A binder to this site on the four helix bundle protein from Bythopirellula goksoeyrii faced a problem of mixed chemistry. Small aliphatic side chains lay among threonines, amides and charged groups on a largely helical surface, so covering the nonpolar patches meant also accommodating polar neighbors that would otherwise be satisfied by water.

The target sequence: MFTFEKLDVWTKSIELTDVIYQVIENLPHDEMYGLSSHLYEAVVSIPTNIAVGCERVTNNDFAHFVSVAYGSLMKTISLLEVVRRRDLVSLTTFATVYALCEELARMLSDLSSSLEKRSKSIPPKISTPNTSLC

The starting antibody Fv: VH: EVQLLESGGGLVQPGGSLRLSCAASGFTFSTVFMSWVRQAPGKGLEWVSAILSLGGSTYYADSVKGRFTISRDNSKNTLYLQMNSLRAEDTAVYYCARNKNVVIEALALWGRGTLVTVSS VL: QSVLTQPPSVSAAPGQKVTISCSGSSSNIGRYDVSWYQQLPGTAPKLLIYDNNKRASGIPDRFSGSKSGTSATLGITGLQTGDEADYYCGTLGSSAFYWVFGGGTKLTVL

Computed backbone of the complex, before any changes:
């Protein structure tokens, strides 16, 4: 069991990819090449950046990857709105996916804040590896 | 064949506990959202709880919050409902249900239900 | 009291048409898609209609659904004695992931 697999934010991001995959599977064939490919790329980038960042030595490096994951979530939300405005997803599906995105955004923001606080804290005489958050 | 099969119902005294199980087969359990829905005798349907594909998020009706815990074991294709501090109003047939898709558009697949009776 | 209001019962003769209404609010039906469930006596519910008007797999086209504003309607034509059941509407409540159901409508085929 890898350290990133223990993070709730990583678990939640994987759950979002399951949901987005279902949205993509229900898109018309004529949308599969462009819209589907961009949506899949954006949503998969979220858990991959969390996983890579979790293995970084410093909190600043981890925070960088969290920032990239957050940007990928923003891309996912933006593409989801395009899907919704084209009437390619039901109102219920859109609302539930959007709510998952909001929950994940809060978790990423909380993680970013936690990493910022740890970066600014210098414990006296004790030096610990930067992997304690993971 | 795609199936959901509930078990663990029975008679219990008020304040007691029960754990319900729902065995899933014939589909990829680890990627779907699951719900529990109950139906008191002679009454309508009441949604109880939902859990996302990896158990990363759980949701509860106000009537059961703090007393019931939904969980899943994806290695065993099994959904659970731990019911504590049971009350007479919890008496119902409990159904497990799968959403039509991963997203909660509709409850497409239902088990046959298991009866929970809370009585002195 | 159910969040969604359905008539407690409806009846019609075999071969006839019936409609079952489901009334909600701007926070549920006005915001989310409606699904309909059939529950035959002594059985678990079965999905009939999802996304307001789409039939579930294996459901004959004599079952139909619609939604307007904060209300939804299930239509059944060509009634058969095997259609005697309880019918429930369902949707999301005030927030995502939280289901609400109508009180149910008992259909009798006379």
């Amino acid at each position: 069991m890898f350290t990133f697999e223990k993070l709730d934010v990583w678990t939640k991001s994987i759950e979002l990819t399951d949901v987005i995959y279902q949205v993509i599977e229900n898109l018309p064939h004529d949308e599969m090449y462009g819209l589907s490919s961009h949506l899949y790329e954006a949503v998969v980038s979220i858990p991959t950046n969390i996983a890579v960042g979790c293995e970084r030595v410093t909190n600043n490096d981890f925070a960088h990857f969290v920032s990239v994951a957050y940007g990928s979530l923003m891309k996912t939300i933006s593409l989801l709105e395009v899907v919704r405005r084209r009437d390619l997803v039901s109102l219920t599906t859109f609302a539930t996916v959007y709510a998952l995105c909001e929950e994940l955004a809060r978790m990423l923001s909380d993680l970013s804040s936690s990493l910022e606080k740890r970066s600014k804290s210098i414990p006296p005489k004790i030096s610990t590896p930067n992997t304690s958050l993971c | 064949e795609v199936q959901l099969l509930e078990s663990g119902g029975g008679l219990v005294q008020p304040g007691g506990s029960l754990r319900l199980s729902c065995a899933a087969s014939g589909f990829t359990f680890s990627t779907v959202f699951m719900s529990w829905v109950r139906q008191a005798p002679g009454k309508g349907l009441e949604w109880v709880s939902a859990i996302l594909s990896l158990g990363g998020s759980t949701y509860y009706a106000d009537s059961v919050k703090g007393r019931f815990t939904i969980s899943r074991d994806n290695s065993k294709n099994t959904l659970y409902l731990q019911m504590n501090s049971l009350r007479a109003e919890d008496t119902a047939v409990y159904y497990c249900a799968r959403n039509k898709n991963v997203v909660i558009e509709a409850l497409a697949l239902w088990g046959r239900g298991t009866l929970v009776t809370v009585s002195s | 009291q159910s969040v969604l209001t359905q008539p407690p019962s409806v009846s019609a003769a075999p071969g006839q048409k019936v409609t079952i209404s489901c009334s909600g609010s701007s926070s549920n039906i006005g915001r989310y898609d409606v699904s309909w469930y059939q529950q035959l006596p002594g059985t678990a519910p079965k999905l009939l209609i999802y996304d307001n008007n789409k039939r579930a797999s294996g459901i004959p086209d004599r079952f139909s659904g619609s939604k307007s504003g904060t209300s939804a309607t299930l239509g059944i034509t060509g009634l058969q004695t095997g259609d005697e059941a309880d019918y429930y509407c369902g949707t999301l409540g005030s927030s995502a992931f939280y289901w609400v159901f109508g009180g149910g409508t008992k259909l009798t085929v006379l």

All structures and binding effects described here came from in silico modelling, and none was measured. Binder residues are marked HC or LC for heavy or light chain and numbered sequentially along each chain; unmarked residues belong to the target.

In the starting model, CDR-H2 gathered around E15, with hydrogen bonds from the backbone of HC L54, G55 and G56, while HC S53 bonded to D18. HC F33 and CDR-H3 covered V19, and the light chain lay against the stretch from S90 to L100. A script made each step's swaps on the incumbent, the best design up to that point.

## Step 1: LC 96

LC A96->T, in CDR-L3, was predicted to be tolerated, with little change in binding. The alanine had rested on T96, and the threonine reached A95 and A99 as well. There was evidently room for a small branched side chain, but the wider contact brought no clear benefit, and the starting design remained the incumbent.

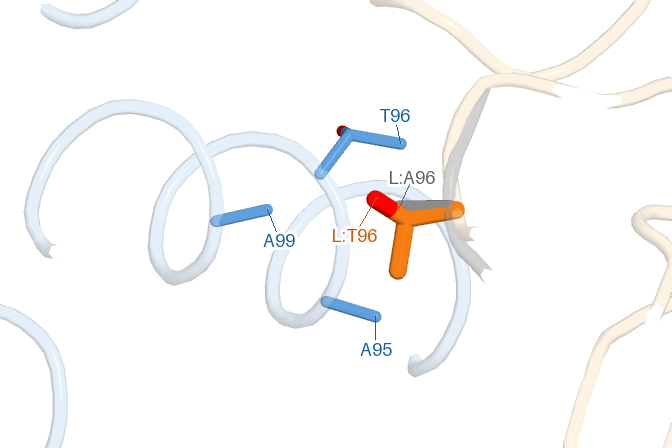
LC A96->T beside target A95, T96 and A99, with the old side chain gray, the new one orange and target residues blue. Each close-up shows one of several predicted models, with close polar atoms joined by dashes; the text counts only contacts that most of the models share.

## Step 2: HC 54

HC L54->I left predicted affinity essentially unchanged. Both isomers packed against T11, I14 and E15 and kept the backbone hydrogen bond to E15. This CDR-H2 position seemed indifferent to where the side chain branched, and the leucine stayed.

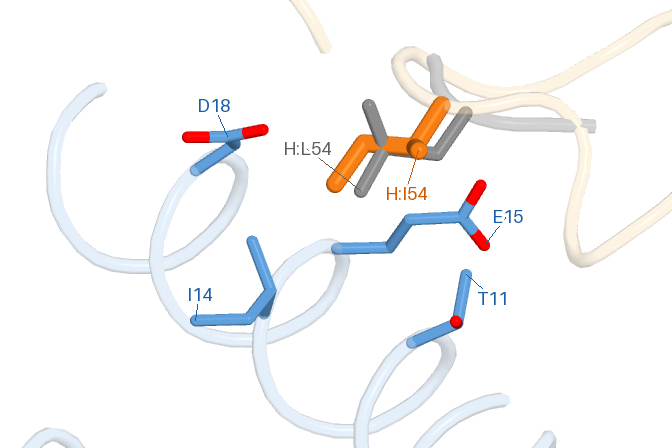
HC L54->I with target T11, I14, E15 and D18.

## Step 3: HC 53 and LC 97

HC S53->P together with LC F97->L underperformed in silico. Proline, having no hydroxyl, lost the hydrogen bond to D18 and only grazed E15. In CDR-L3, the leucine lay against A99 and E103 instead of T96 and L100, which the phenyl ring had covered. Either loss could have been responsible, and neither swap was kept.

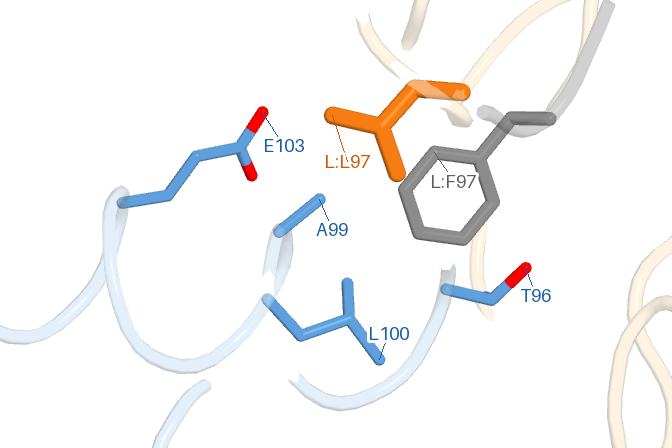
LC F97->L with target T96, A99, L100 and E103.

## Step 4: LC 97

On its own, LC F97->G was predicted to impair binding. Glycine held no steady contact with the target, and the hydrogen bond from HC Y59 to E103 also disappeared, although HC N101 gained a contact with Q22. The ring's cover of T96 and L100 therefore appeared useful, though added loop flexibility may also have hurt. Phenylalanine was retained.

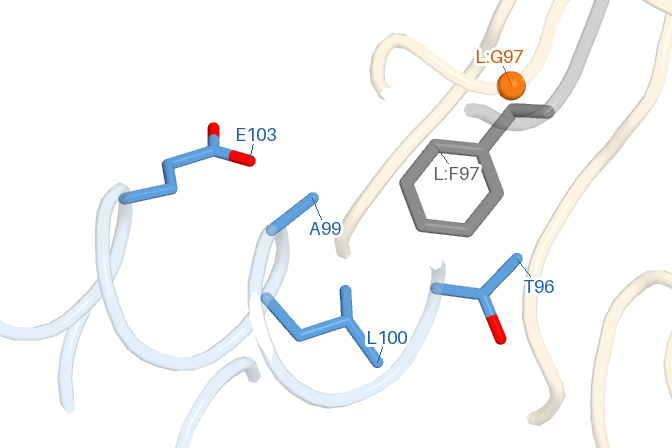
LC F97->G with target T96, A99, L100 and E103.

## Step 5: HC 104 and LC 32

Pairing HC I104->L with LC Y32->G was predicted to improve binding. The isoleucine in CDR-H3 had packed on T96, whereas leucine merely brushed T92 and T96. In CDR-L1, the tyrosine's contact with A95 gave way to a light touch of glycine on L91 and T92. These sparser contacts did not explain the gain. Removing the ring may have let the loop settle nearer T92, but neither swap was tested alone. Both entered the new incumbent.

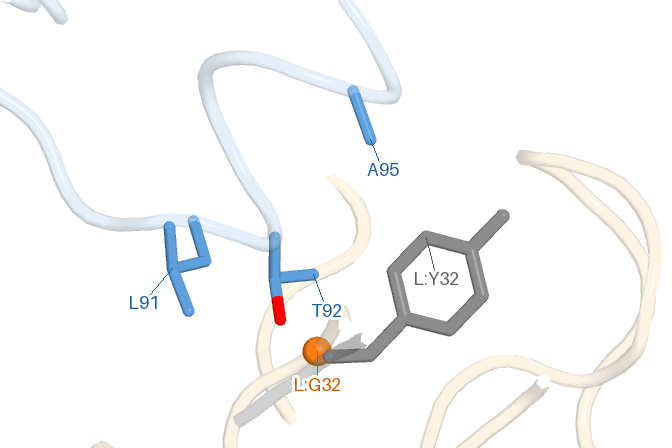
LC Y32->G with target L91, T92 and A95.

## Step 6: HC 56

With HC G56->P, predicted affinity decreased. The glycine backbone had hydrogen bonded to E15; proline lost that bond and packed on T11, while HC Y59 picked up a bond to K12. Proline has no amide hydrogen to offer a carboxylate and restricts backbone angles, either of which could have disturbed this CDR-H2 turn. The swap was dropped.

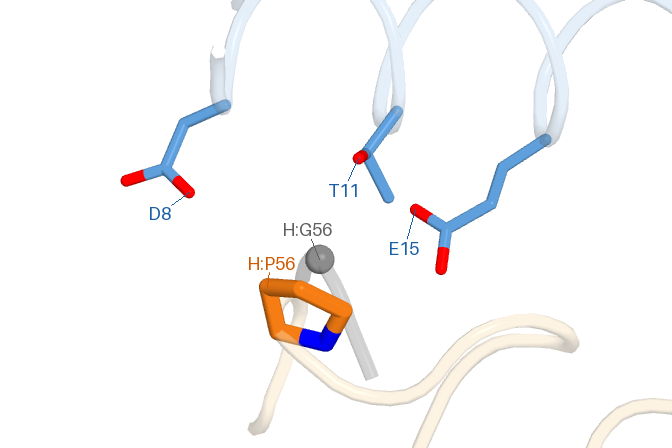
HC G56->P with target D8, T11 and E15.

## Step 7: HC 104 and LC 96

The combination of HC L104->Q and LC A96->P outperformed the incumbent in silico and replaced it. Neither new side chain did much directly: glutamine skimmed N26 instead of T92 and T96, and proline, like the alanine before it, sat lightly by T96 and A99.

More happened elsewhere. HC F33 gained packing on Q22, HC V103 on V23, and the HC V102 backbone bonded to T93, while HC S57 lost its bond to K12 and HC Y59 let go of E103. The gain may have reflected a reseating of the loops, with no way to apportion it between the swaps.

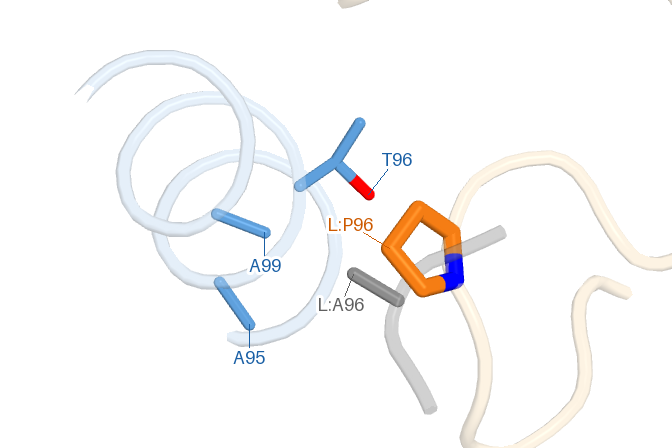
LC A96->P with target A95, T96 and A99.

## Step 8: HC 54 and HC 101

HC L54->I, this time with HC N101->L, was predicted to be damaging. The isoleucine again preserved the contacts with T11, I14 and E15. In CDR-H3, where asparagine had packed on Q22, leucine lay on T93 and T96 and made backbone bonds to Q22 and T93. However, HC V102 lost V19 and its own bond to T93, and HC V103 lost V23.

Since the swap at HC 54 had been neutral in an earlier background, suspicion fell on HC L101 displacing its neighbors from the target's valines. The incumbent stood.

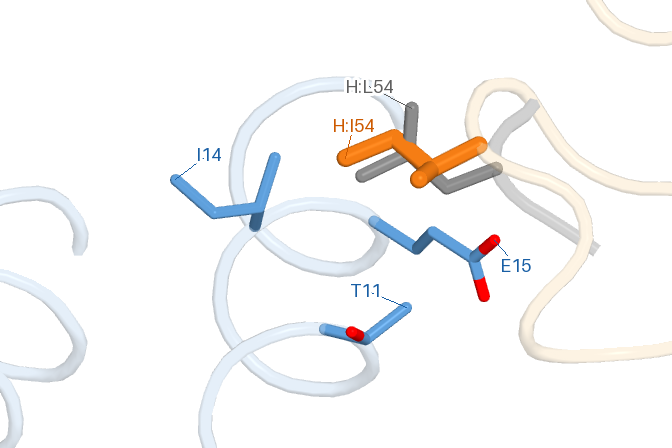
HC L54->I with target T11, I14 and E15.

## Step 9: HC 52 and HC 53

Predicted affinity fell sharply with HC L52->I and HC S53->V, and both were discarded. Isoleucine kept E15 but no longer reached L100. Valine put a methyl group in place of the serine hydroxyl, losing the bond to D18. The disturbance spread: HC F33 left Q22, and the backbones of LC R31 and LC G32 lost their bonds to T92. As in step 3, the setback coincided with losing the bond to D18, though here too a second swap clouded the reading.

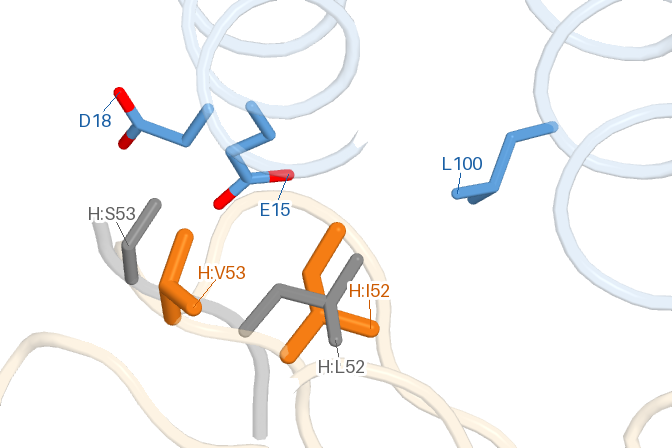
HC L52->I and HC S53->V with target E15, D18 and L100.

## Step 10: HC 33 and HC 52

A design carrying HC F33->V and HC L52->F underperformed in silico. The short valine in CDR-H1 lost steady contact with V19 and Q22. The new ring at HC 52 covered V19 in addition to E15 and L100, but the CDR-L1 backbone bonds to T92 were again lost. An aromatic ring at the second position apparently could not stand in for one at the first, and the pair was not kept.

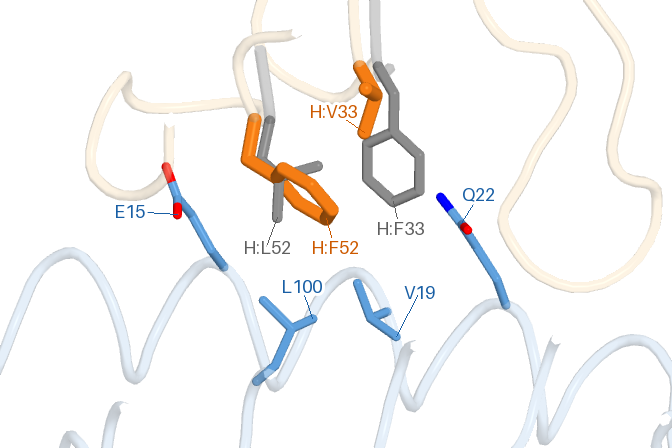
HC L52->F and HC F33->V with target E15, V19, Q22 and L100.

## Step 11: LC 31 and LC 97

LC R31->D plus LC F97->Y was predicted to impair binding. The arginine had bonded to T92 through its backbone; aspartate made main-chain bonds with L91 and T92 and packed on L91, while LC G32 lost its bond to T92. Tyrosine kept T96 and added a backbone bond to it, but gave up L100. The charge reversal or the poorer nonpolar cover may have outweighed the new bonds. The incumbent was unchanged.

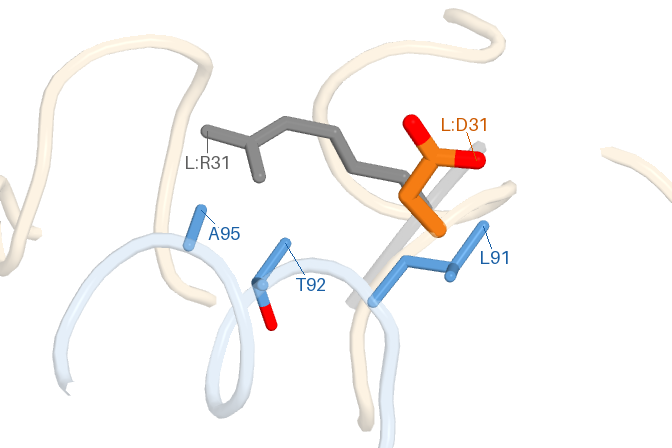
LC R31->D with target L91, T92 and A95.

## Step 12: HC 56 and HC 103

Introducing HC G56->Y and HC V103->L decreased predicted affinity. Tyrosine retained the backbone bond to E15 and spread over D8, T11, K12 and M107, while leucine added V89 to the valine's contacts with V23 and N26. HC E105 lost its packing on T92, but the contacts otherwise offered little explanation. Together with step 6, this hinted that the turn favored glycine's conformational freedom, beyond its hydrogen bond. Neither swap went forward.

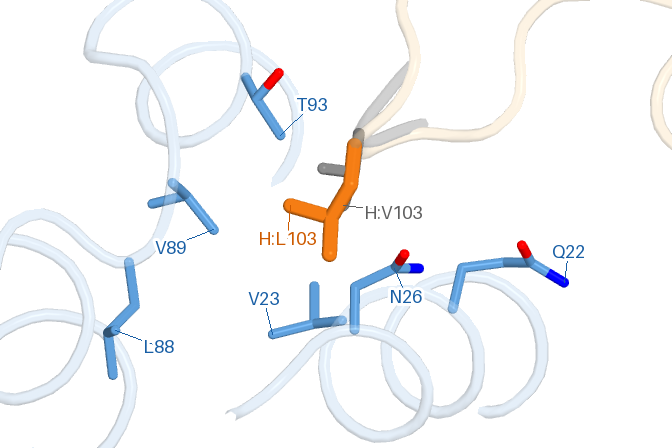
HC V103->L with target Q22, V23, N26, L88, V89 and T93.

## Step 13: HC 59 and LC 31

HC Y59->L with LC R31->K was predicted to be damaging, so both were set aside. The tyrosine in CDR-H2 had by then only grazed L100, and leucine made no lasting contact. Lysine preserved the positive charge and backbone bonding to T92, and added packing on L91. Such modest changes did not clearly account for the decline.

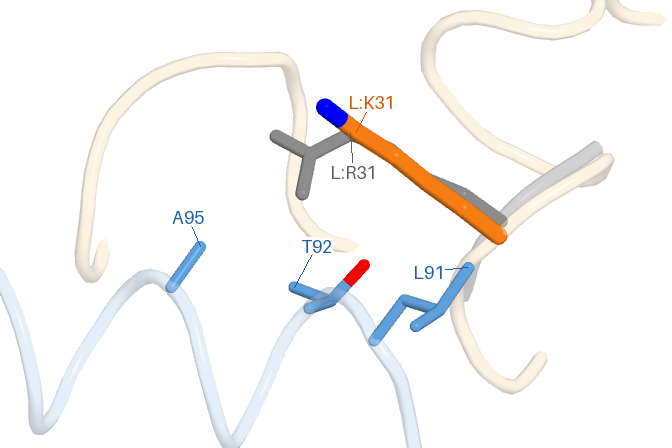
LC R31->K with target L91, T92 and A95.

## Step 14: HC 33

The single swap HC F33->D was predicted to impair binding severely and was rejected. The phenyl ring had covered V19 and Q22; with aspartate, the complex could not be modelled reliably, so no new contacts could be read. Losing the ring and placing a carboxylate by a nonpolar patch, near E15 and D18, would plausibly be costly. Step 10 had also suggested a need for a large hydrophobic side chain here.

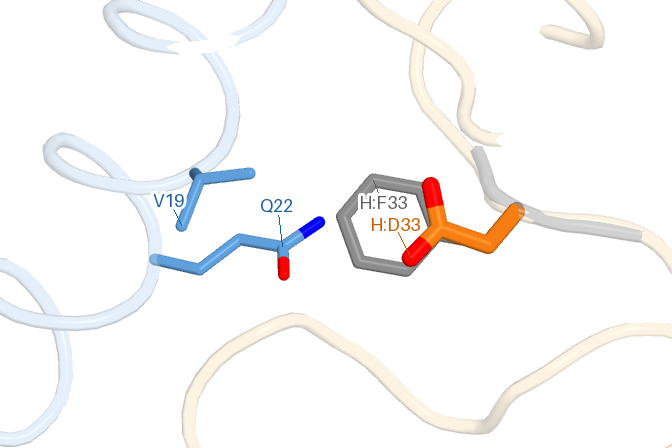
HC F33->D, laid onto the incumbent's pose, with target V19 and Q22.

## Step 15: HC 57

HC S57->F was predicted to be advantageous. Serine had bonded to E15 through both side chain and backbone. Phenylalanine kept the backbone bond and packed against K12, E15, L100 and E103, bridging two helices, while LC F97 relinquished L100. The ring probably paid for the lost hydroxyl by covering the leucine and the aliphatic stems of the charged residues. This design became the incumbent.

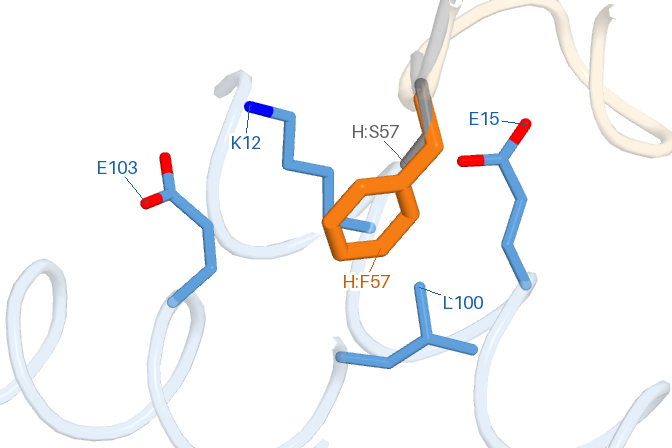
HC S57->F with target K12, E15, L100 and E103.

## What the target favored

The best design overall carried HC S57->F, HC I104->Q, LC Y32->G and LC A96->P. It far outperformed the starting design in silico, and its interface was modelled with confidence.

The final sequence: VH: EVQLLESGGGLVQPGGSLRLSCAASGFTFSTVFMSWVRQAPGKGLEWVSAILSLGGFTYYADSVKGRFTISRDNSKNTLYLQMNSLRAEDTAVYYCARNKNVVQEALALWGRGTLVTVSS VL: QSVLTQPPSVSAAPGQKVTISCSGSSSNIGRGDVSWYQQLPGTAPKLLIYDNNKRASGIPDRFSGSKSGTSATLGITGLQTGDEADYYCGTLGSSPFYWVFGGGTKLTVL

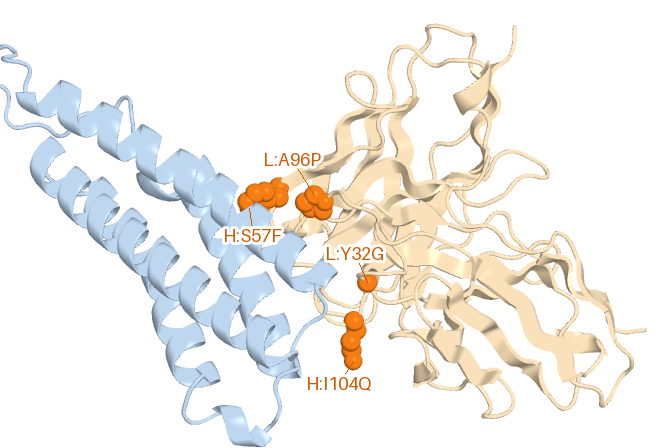
The whole final complex, with the target pale blue, the binder pale orange and side chains that differ from the start as orange spheres.

The predictions favored phenylalanine at three positions, each supported by a single swap: HC 33 over V19 and Q22, HC 57 between K12, E15, L100 and E103, and LC 97 on T96. Around these, the best model had leucine at HC 52 reaching L100, an aliphatic residue at HC 54, and valines at HC 102 and 103 on V19 and V23.

The polar groups were met largely by backbone, that of CDR-H2 at E15 and that of LC 31 and 32 at T92, with the HC S53 hydroxyl serving D18 and HC E105 bonding to S90 and T93. Glycine at LC 32, proline at LC 96 and glutamine at HC 104 were favored only as members of paired swaps.

The predictions argued against an acid at HC 33, stripping the side chain from LC 97 and proline at HC 56, and less directly against removing the HC 53 hydroxyl or putting bulky residues at HC 56 and 101. Extra contact alone was a poor guide: the one swap that raised predicted affinity by itself covered nonpolar surface while keeping the backbone bond to E15.